User: The target is a DUF7166 domain-containing protein, possibly just one domain of it: MEQEQKDVIQDIYTTLGTTVGDKATEYEHHFKEGHNEWTETVNREEHLQAMIEWAIQQIENNFDGVK
The starting binder is a nanobody: QVQLVESGGGSVQAGGSLRLSCAASGNIDSIYIMGWFRQAPGKEREGVAALRTRSGRTYYADSVKGRFTVSLDNAKNTVYLQMNSLKPEDTALYYCAASTWYNADLFYPGGRVNYWGQGTQVTVSA

The predicted pose of the binder on its target:
């Protein structure tokens, strides 16, 4: 396994671990759509959904044959 | 599962207006984005308008800004597309679309459409 792929796996592992332990009721998320950027305050359900989606995208973008 | 049913298509003369409807049924609580795509003959399908169901934030293709409005009636679980100042180049098959992904831009790379409607035809004559 290449070092860059190991780094991606480590980032996913650490980020999801932090997500499990960060038990708040509100989170700030940053969004970008073209030139528009904004923030939204989201609840934990929305936060967990977004973090799972992020992890899936990291796997898809950095590992062939997964998608 | 989610079902999407479009209605409101038809023929109008340039400058006219139409209102498309898309009724959603099934597991609709799982939907974070609803929107509209269109496909003209010989062209690729393109995004038209989208709405984030939780925040109400809307997004439009440049070609329709100021002419089209997307809106949601939560009580009826129905998304609308109000099309004003219609042009012949708006002629296309219009599709309702829904995504269960929260942090995806519906129209751009990484966007995910999980459910499509069957399409409704809009024809704008000169």
């Amino acid at each position: 396994m290449e070092q860059e792929q190991k780094d991606v796996i480590q980032d996913i592992y650490t980020t999801l671990g932090t997500t499990v332990g960060d038990k708040a009721t509100e989170y700030e998320h940053h969004f970008k759509e073209g030139h528009n950027e904004w923030t939204e305050t989201v609840n934990r359900e929305e936060h967990l959904q977004a973090m799972i989606e992020w992890a899936i995208q990291q796997i898809e973008n950095n590992f062939d044959g997964v998608k | 599962q989610v079902q999407l049913v479009e209605s409101g298509g038809g023929s109008v003369q340039a400058g006219g207006s139409l209102r498309l409807s898309c009724a959603a049924s099934g597991n609709i609580d799982s939907i974070y984005i609803m929107g509209w795509f269109r496909q003209a003959p010989g062209k690729e399908r393109e995004g038209v308008a989208a709405l984030r169901t939780r925040s109400g934030r809307t997004y439009y293709a440049d070609s329709v800004k100021g002419r089209f409005t997307v809106s949601l009636d939560n009580a009826k679980n129905t998304v609308y597309l109000q099309m004003n100042s219609l042009k012949p180049e708006d002629t296309a098959l219009y599709y309702c679309a829904a995504s269960t992904w929260y942090n995806a831009d519906l129209f751009y790379p990484g966007g995910r459409v999980n459910y499509w409607g069957q399409g409704t035809q809009v024809t704008v004559s000169a």
Where do they meet?

Model: The site spans the target's strands and loop from His30 to Glu40 and a helical face from Glu45 to Glu60. It is rich in glutamates, with Phe31, Trp38 and Ile56 offering nonpolar surface. Numbering is sequential along each chain, without antibody conventions. All structures and outcomes here are computed, not measured. Each variant is compared with the reference, the best binder so far.

User: Is predicted binding gained or reduced with p.Arg52Ser?

Model: Reduced. The binder's Arg52, in CDR2, only grazes target Phe31, Glu33 and Trp38, yet with serine no reliable pose emerges. A long, positive side chain may matter more than those light contacts suggest.

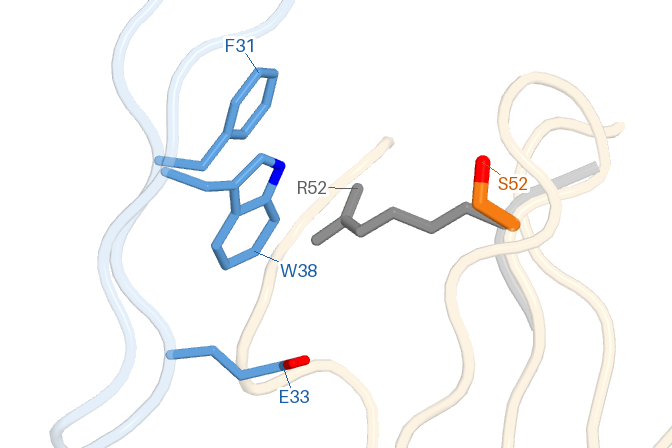
p.Arg52Ser overlaid on the reference pose near target Phe31, Glu33 and Trp38, with the old side chain gray, the new orange and target residues blue. Dashes in these pictures mark polar contacts in a single prediction; a bond that most other predictions lack is treated as absent in the text.

User: Does p.Ser55Ala strengthen the modelled hold on the target?

Model: No, predicted binding stays roughly where it was. Either side chain at this CDR2 position just brushes target Glu40, so the hydroxyl seems dispensable. The starting binder remains the reference.

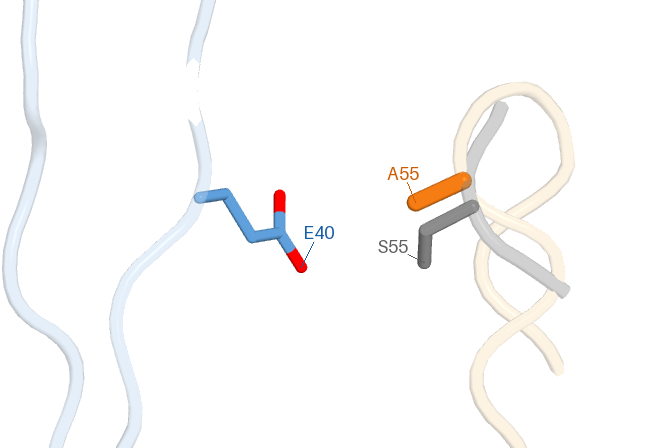
p.Ser55Ala beside target Glu40.

User: Is predicted binding lost with p.Arg54Glu?

Model: Yes, it declines. Arg54 in CDR2 forms a salt bridge with target Glu46, and the variant has no dependable pose. Reversing the charge probably turns attraction into repulsion.

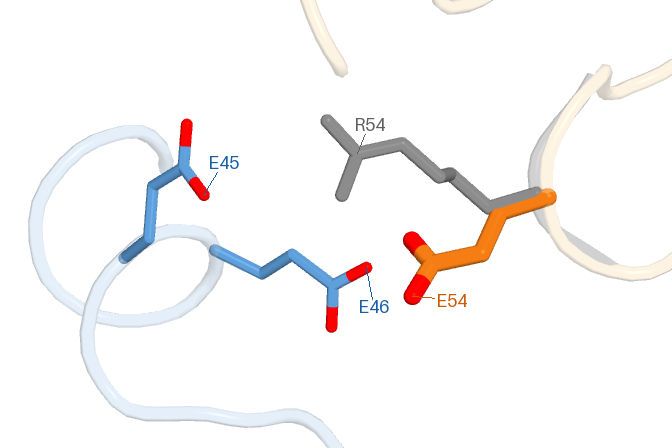
p.Arg54Glu overlaid on the reference pose near target Glu45 and Glu46.

User: Is binding expected to rise or fall with p.Tyr59Asn?

Model: It is predicted to rise greatly, and this variant becomes the reference. Tyr59 in CDR2 only rests against target Glu33, whereas the smaller asparagine also hydrogen-bonds to it, apparently a better match for a carboxylate. Binder Arg54 adds a salt bridge to target Glu45, and binder Asn103 reaches target Phe31 and the His30 backbone.

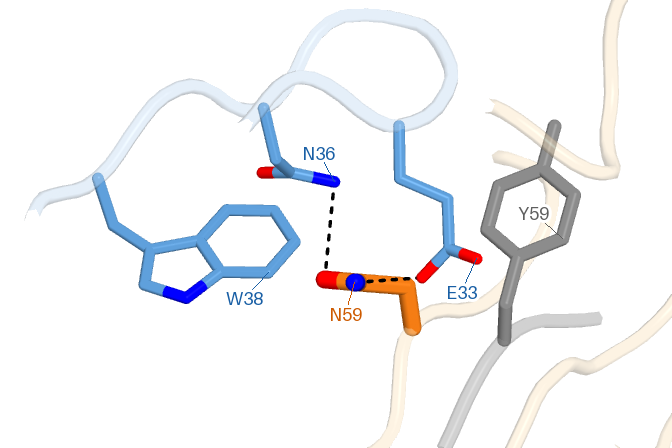
p.Tyr59Asn with target Glu33, Asn36 and Trp38.

User: Does p.Asp105Trp tighten the predicted grip?

Model: No, modelled binding gets much weaker. Asp105 in CDR3 lies against target Glu33 and hydrogen-bonds to the Gly34 backbone. Tryptophan engages Glu33 and Trp38 but gives up that backbone bond, and binder Asn103 shifts from target His30 and Phe31 to Ala50. The bulk seems to displace the loop.

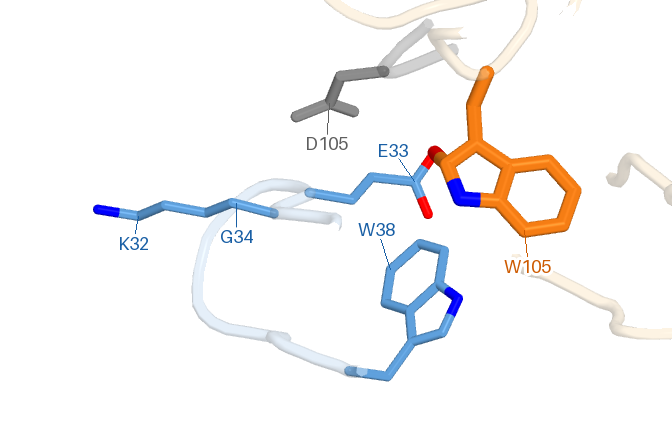
p.Asp105Trp with target Glu33, Gly34 and Trp38.

User: Does p.Tyr32His cost binding in the model?

Model: Yes, predicted binding declines sharply. Tyr32 in CDR1 leans on target Gln49, while histidine makes no lasting contact, and binder Arg54 loses target Glu45. The smaller, more polar ring may fill this spot poorly.

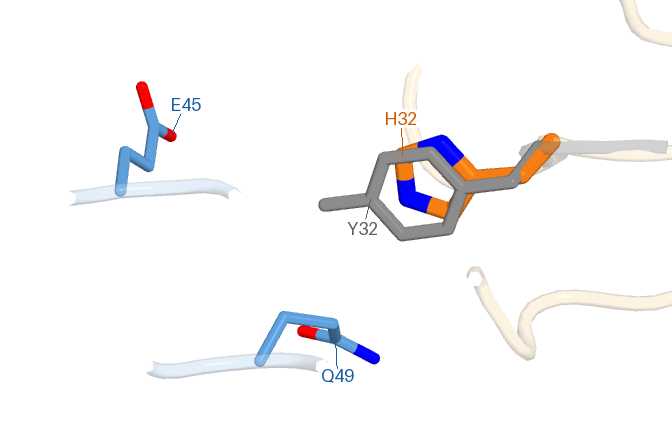
p.Tyr32His near target Glu45 and Gln49.

User: Is predicted binding gained or reduced with p.Trp101Tyr?

Model: Reduced. Trp101 in CDR3 covers Glu53, Ile56 and Gln57 on the target's helix, and tyrosine keeps only Glu53. The broad double ring seems needed to span that surface, and new contacts elsewhere do not compensate.

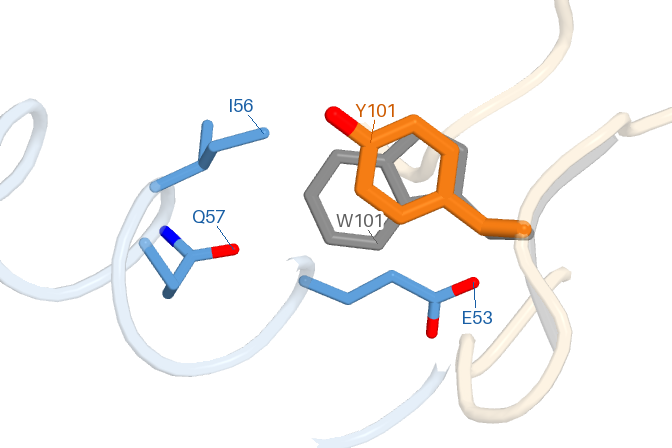
p.Trp101Tyr with target Glu53, Ile56 and Gln57.

User: Does p.Tyr102His strengthen the computed interaction?

Model: No, predicted binding gets weaker. Tyr102 in CDR3 nestles against target Phe31, Val42, Glu46 and Gln49, and its backbone hydrogen-bonds to Glu53. Histidine keeps that bond but loses Val42 and Gln49. Its polar ring may be a poor partner for Phe31.

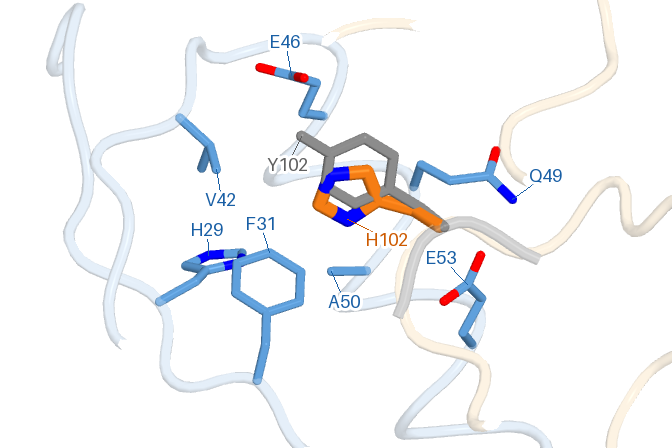
p.Tyr102His among target Phe31, Val42, Glu46, Gln49 and Glu53.

User: Is modelled binding lost with p.Arg52His?

Model: Yes, it falls steeply. In the current reference, Arg52 forms a salt bridge with target Glu33 and lies against Trp38. Histidine, shorter and mostly neutral, holds neither, and binder Arg54, Asn59 and Asn103 each lose a contact too.

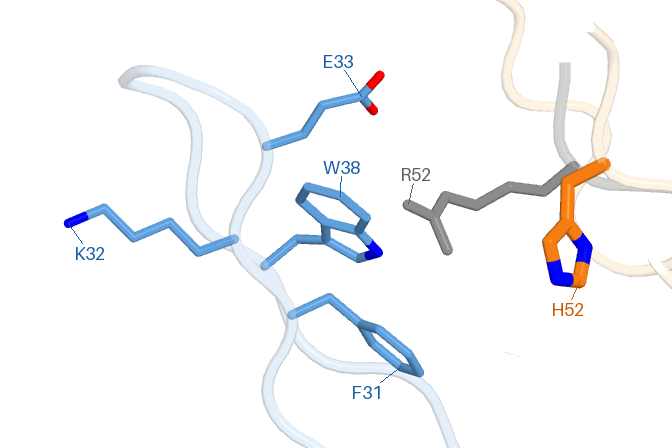
p.Arg52His near target Glu33 and Trp38.

User: Does predicted binding rise or fall with p.Phe107Tyr?

Model: It falls a long way. Neither ring at this CDR3 position touches the target consistently, so direct contacts do not explain it. Binder Asn103 and Asp105 lose their bonds to the target backbone, suggesting that the added hydroxyl disturbs the loop.

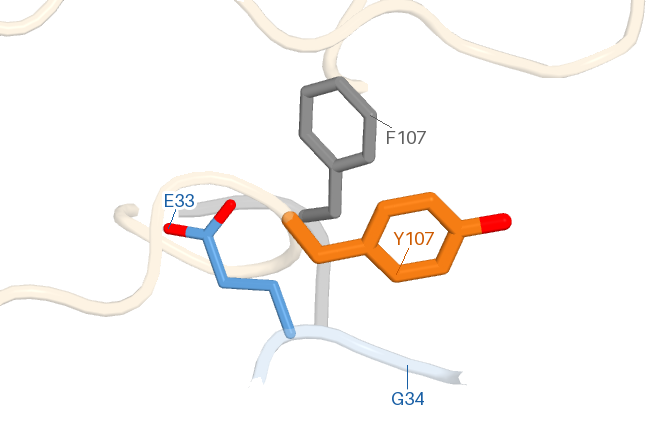
p.Phe107Tyr near target Glu33 and Gly34.

User: Does p.Tyr102Leu strengthen the modelled hold?

Model: Yes, it strengthens predicted binding, and the new reference carries p.Tyr59Asn/p.Tyr102Leu. Leucine keeps target Phe31, Glu46 and the bond to Glu53, while losing Val42 and Gln49. Histidine does the same, so leucine's nonpolar character or shape probably makes the difference. Binder Asn103 trades its bond to target His30 for another to Glu53, and binder Phe107 reaches target Glu33.

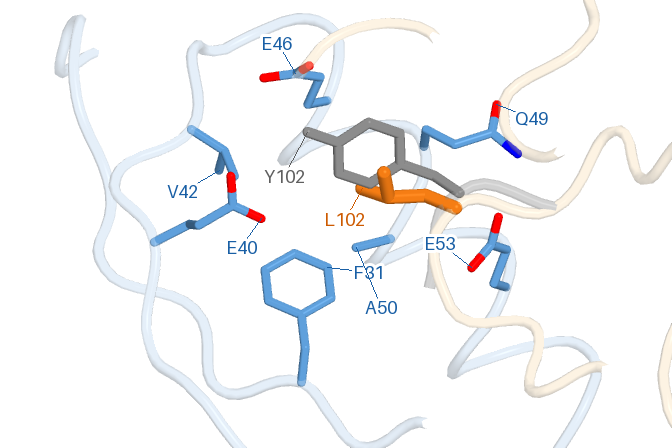
p.Tyr102Leu among target Phe31, Val42, Glu46, Gln49 and Glu53.

User: Is predicted binding lost with p.Arg52His on this reference?

Model: Yes, it declines. Here histidine keeps target Trp38 and hydrogen-bonds to Glu33, but that seems a poor substitute for arginine's salt bridge. Binder Arg54 also loses target Glu45, and binder Asn59 loses a hydrogen bond to target Asn36.

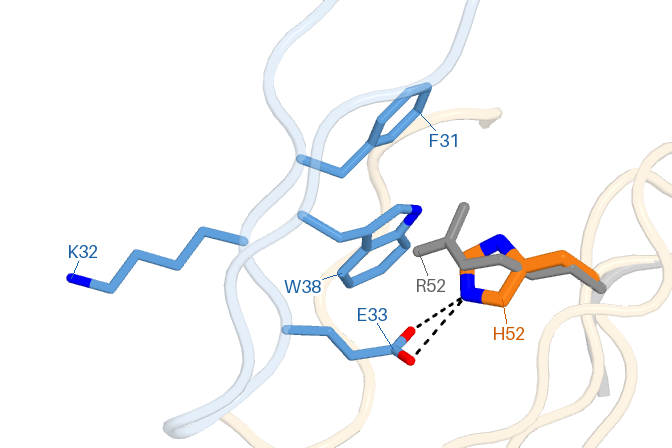
p.Arg52His with target Glu33 and Trp38.

User: Is modelled binding gained or reduced with p.Arg57Glu?

Model: Reduced. Both side chains at this CDR2 position rest on target Trp38, but glutamate brings a negative charge close to target Glu40, which likely repels it.

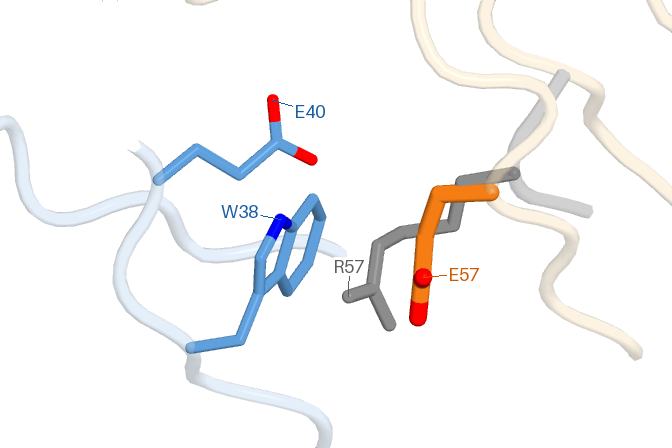
p.Arg57Glu with target Trp38 and Glu40.

User: Does p.Asp105Ser improve the predicted hold?

Model: No, computed binding gets weaker. Serine hydrogen-bonds to target Glu33 but, like tryptophan, lacks aspartate's bond to the Gly34 backbone, so bulk cannot be the only issue here. Several other contacts shift, with binder Leu102 leaving target Phe31.

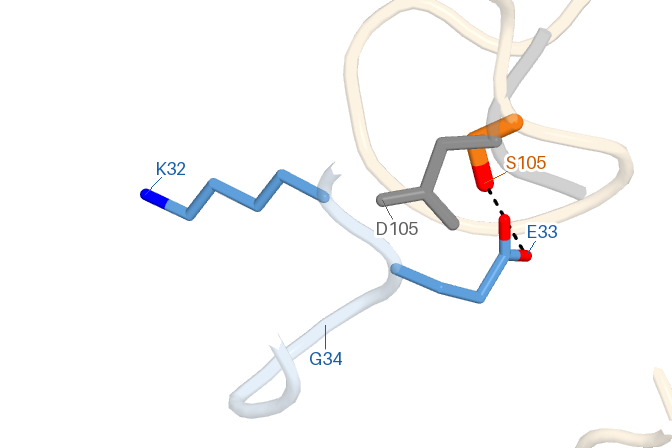
p.Asp105Ser with target Glu33 and Gly34.

User: Is predicted binding lost with p.Arg54Tyr?

Model: Yes, it drops heavily. Arginine's salt bridges to target Glu45 and Glu46 disappear, and the pose changes, placing tyrosine against target Thr15, Thr18, Thr19, His47 and Met51. The positive charge probably helps anchor the binder at its site.

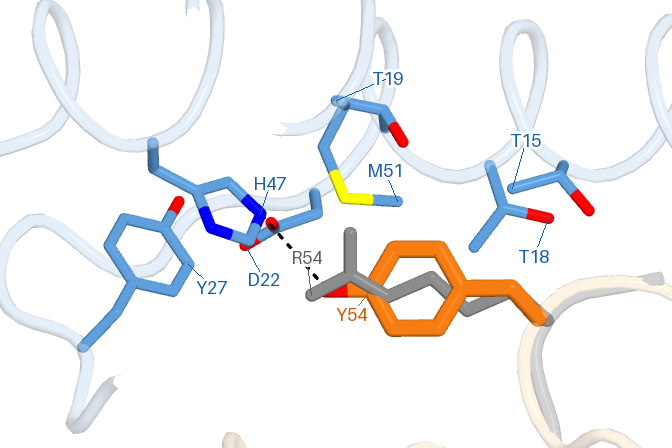
p.Arg54Tyr near target Thr15, Thr18, Thr19, His47 and Met51, with the reference overlaid on the variant's pose.

User: Is binding expected to rise or fall with p.Asp105Tyr?

Model: It is predicted to fall markedly. Tyrosine lies against target Glu33 and Gly34, contacts that binder Phe107 now loses. The hydrogen bond to the Gly34 backbone is again missing, which suggests it is what makes aspartate valuable.

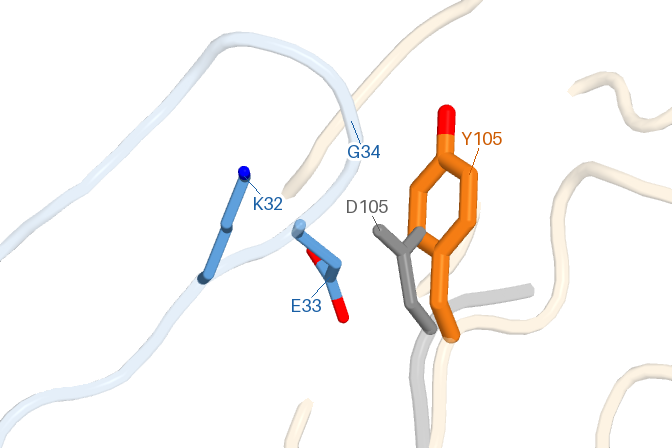
p.Asp105Tyr with target Glu33 and Gly34.

User: Does p.Tyr32Phe strengthen modelled binding?

Model: No, the prediction is about level, and the reference stays. Phenylalanine leans on target Gln49 just as tyrosine does. Given the histidine result, the six-membered ring seems to matter more than the hydroxyl.

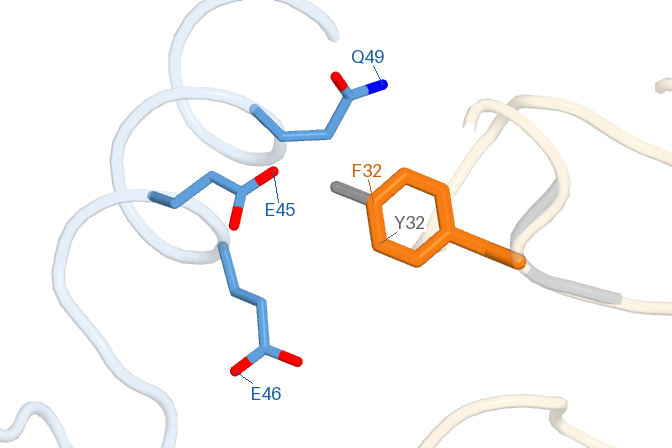
p.Tyr32Phe with target Glu45, Glu46 and Gln49.

User: Is predicted binding lost with p.Arg52Lys?

Model: Yes, it declines severely. Lysine keeps the charge but loses the salt bridge to target Glu33 and the contact with Trp38, merely skimming Phe31 and Glu40. Binder Asn59 and Leu102 lose contacts too. Arginine's flat guanidinium group, able to pair with a carboxylate and lie against a ring, appears necessary.

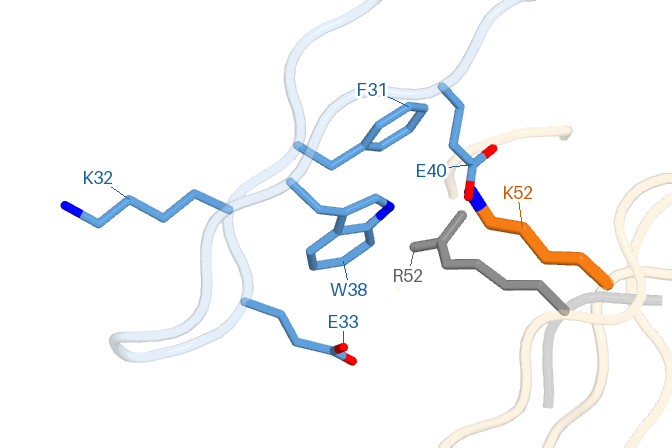
p.Arg52Lys near target Phe31, Glu33, Trp38 and Glu40.

User: Which design comes out best?

Model: The one carrying p.Tyr59Asn/p.Tyr102Leu, which has a confidently modelled interface and is predicted to bind far better than the start: QVQLVESGGGSVQAGGSLRLSCAASGNIDSIYIMGWFRQAPGKEREGVAALRTRSGRTNYADSVKGRFTVSLDNAKNTVYLQMNSLKPEDTALYYCAASTWLNADLFYPGGRVNYWGQGTQVTVSA

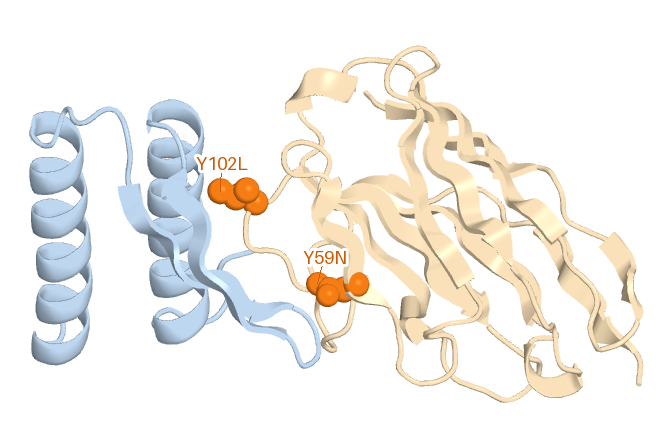
The final complex, with the target pale blue, the binder pale orange and the replaced side chains as orange spheres.

User: What does this target want from a binder?

Model: The predictions favor arginines facing its glutamates: binder Arg52 on target Glu33 and Trp38, and Arg54 on target Glu45 and Glu46. Binder Arg57 on target Trp38 and Arg112 on target Glu60 fit that theme, though Arg112 is never varied. Around the target's loop, they favor compact polar side chains, with Asn59 bonding to target Glu33 and Asn36, and Asp105 to the target's Gly34 backbone.

For packing, they favor binder Trp101 across target Glu53 and Ile56, a nonpolar leucine at 102 against target Phe31, and tyrosine or phenylalanine at 32 on target Gln49. Position 55 accepts serine or alanine.

They disfavor negative charge at binder positions 54 and 57, histidine at 32 and 102, tyrosine at 54, 101 and 107, serine or large rings at 105, and every substitute tried for Arg52, even lysine.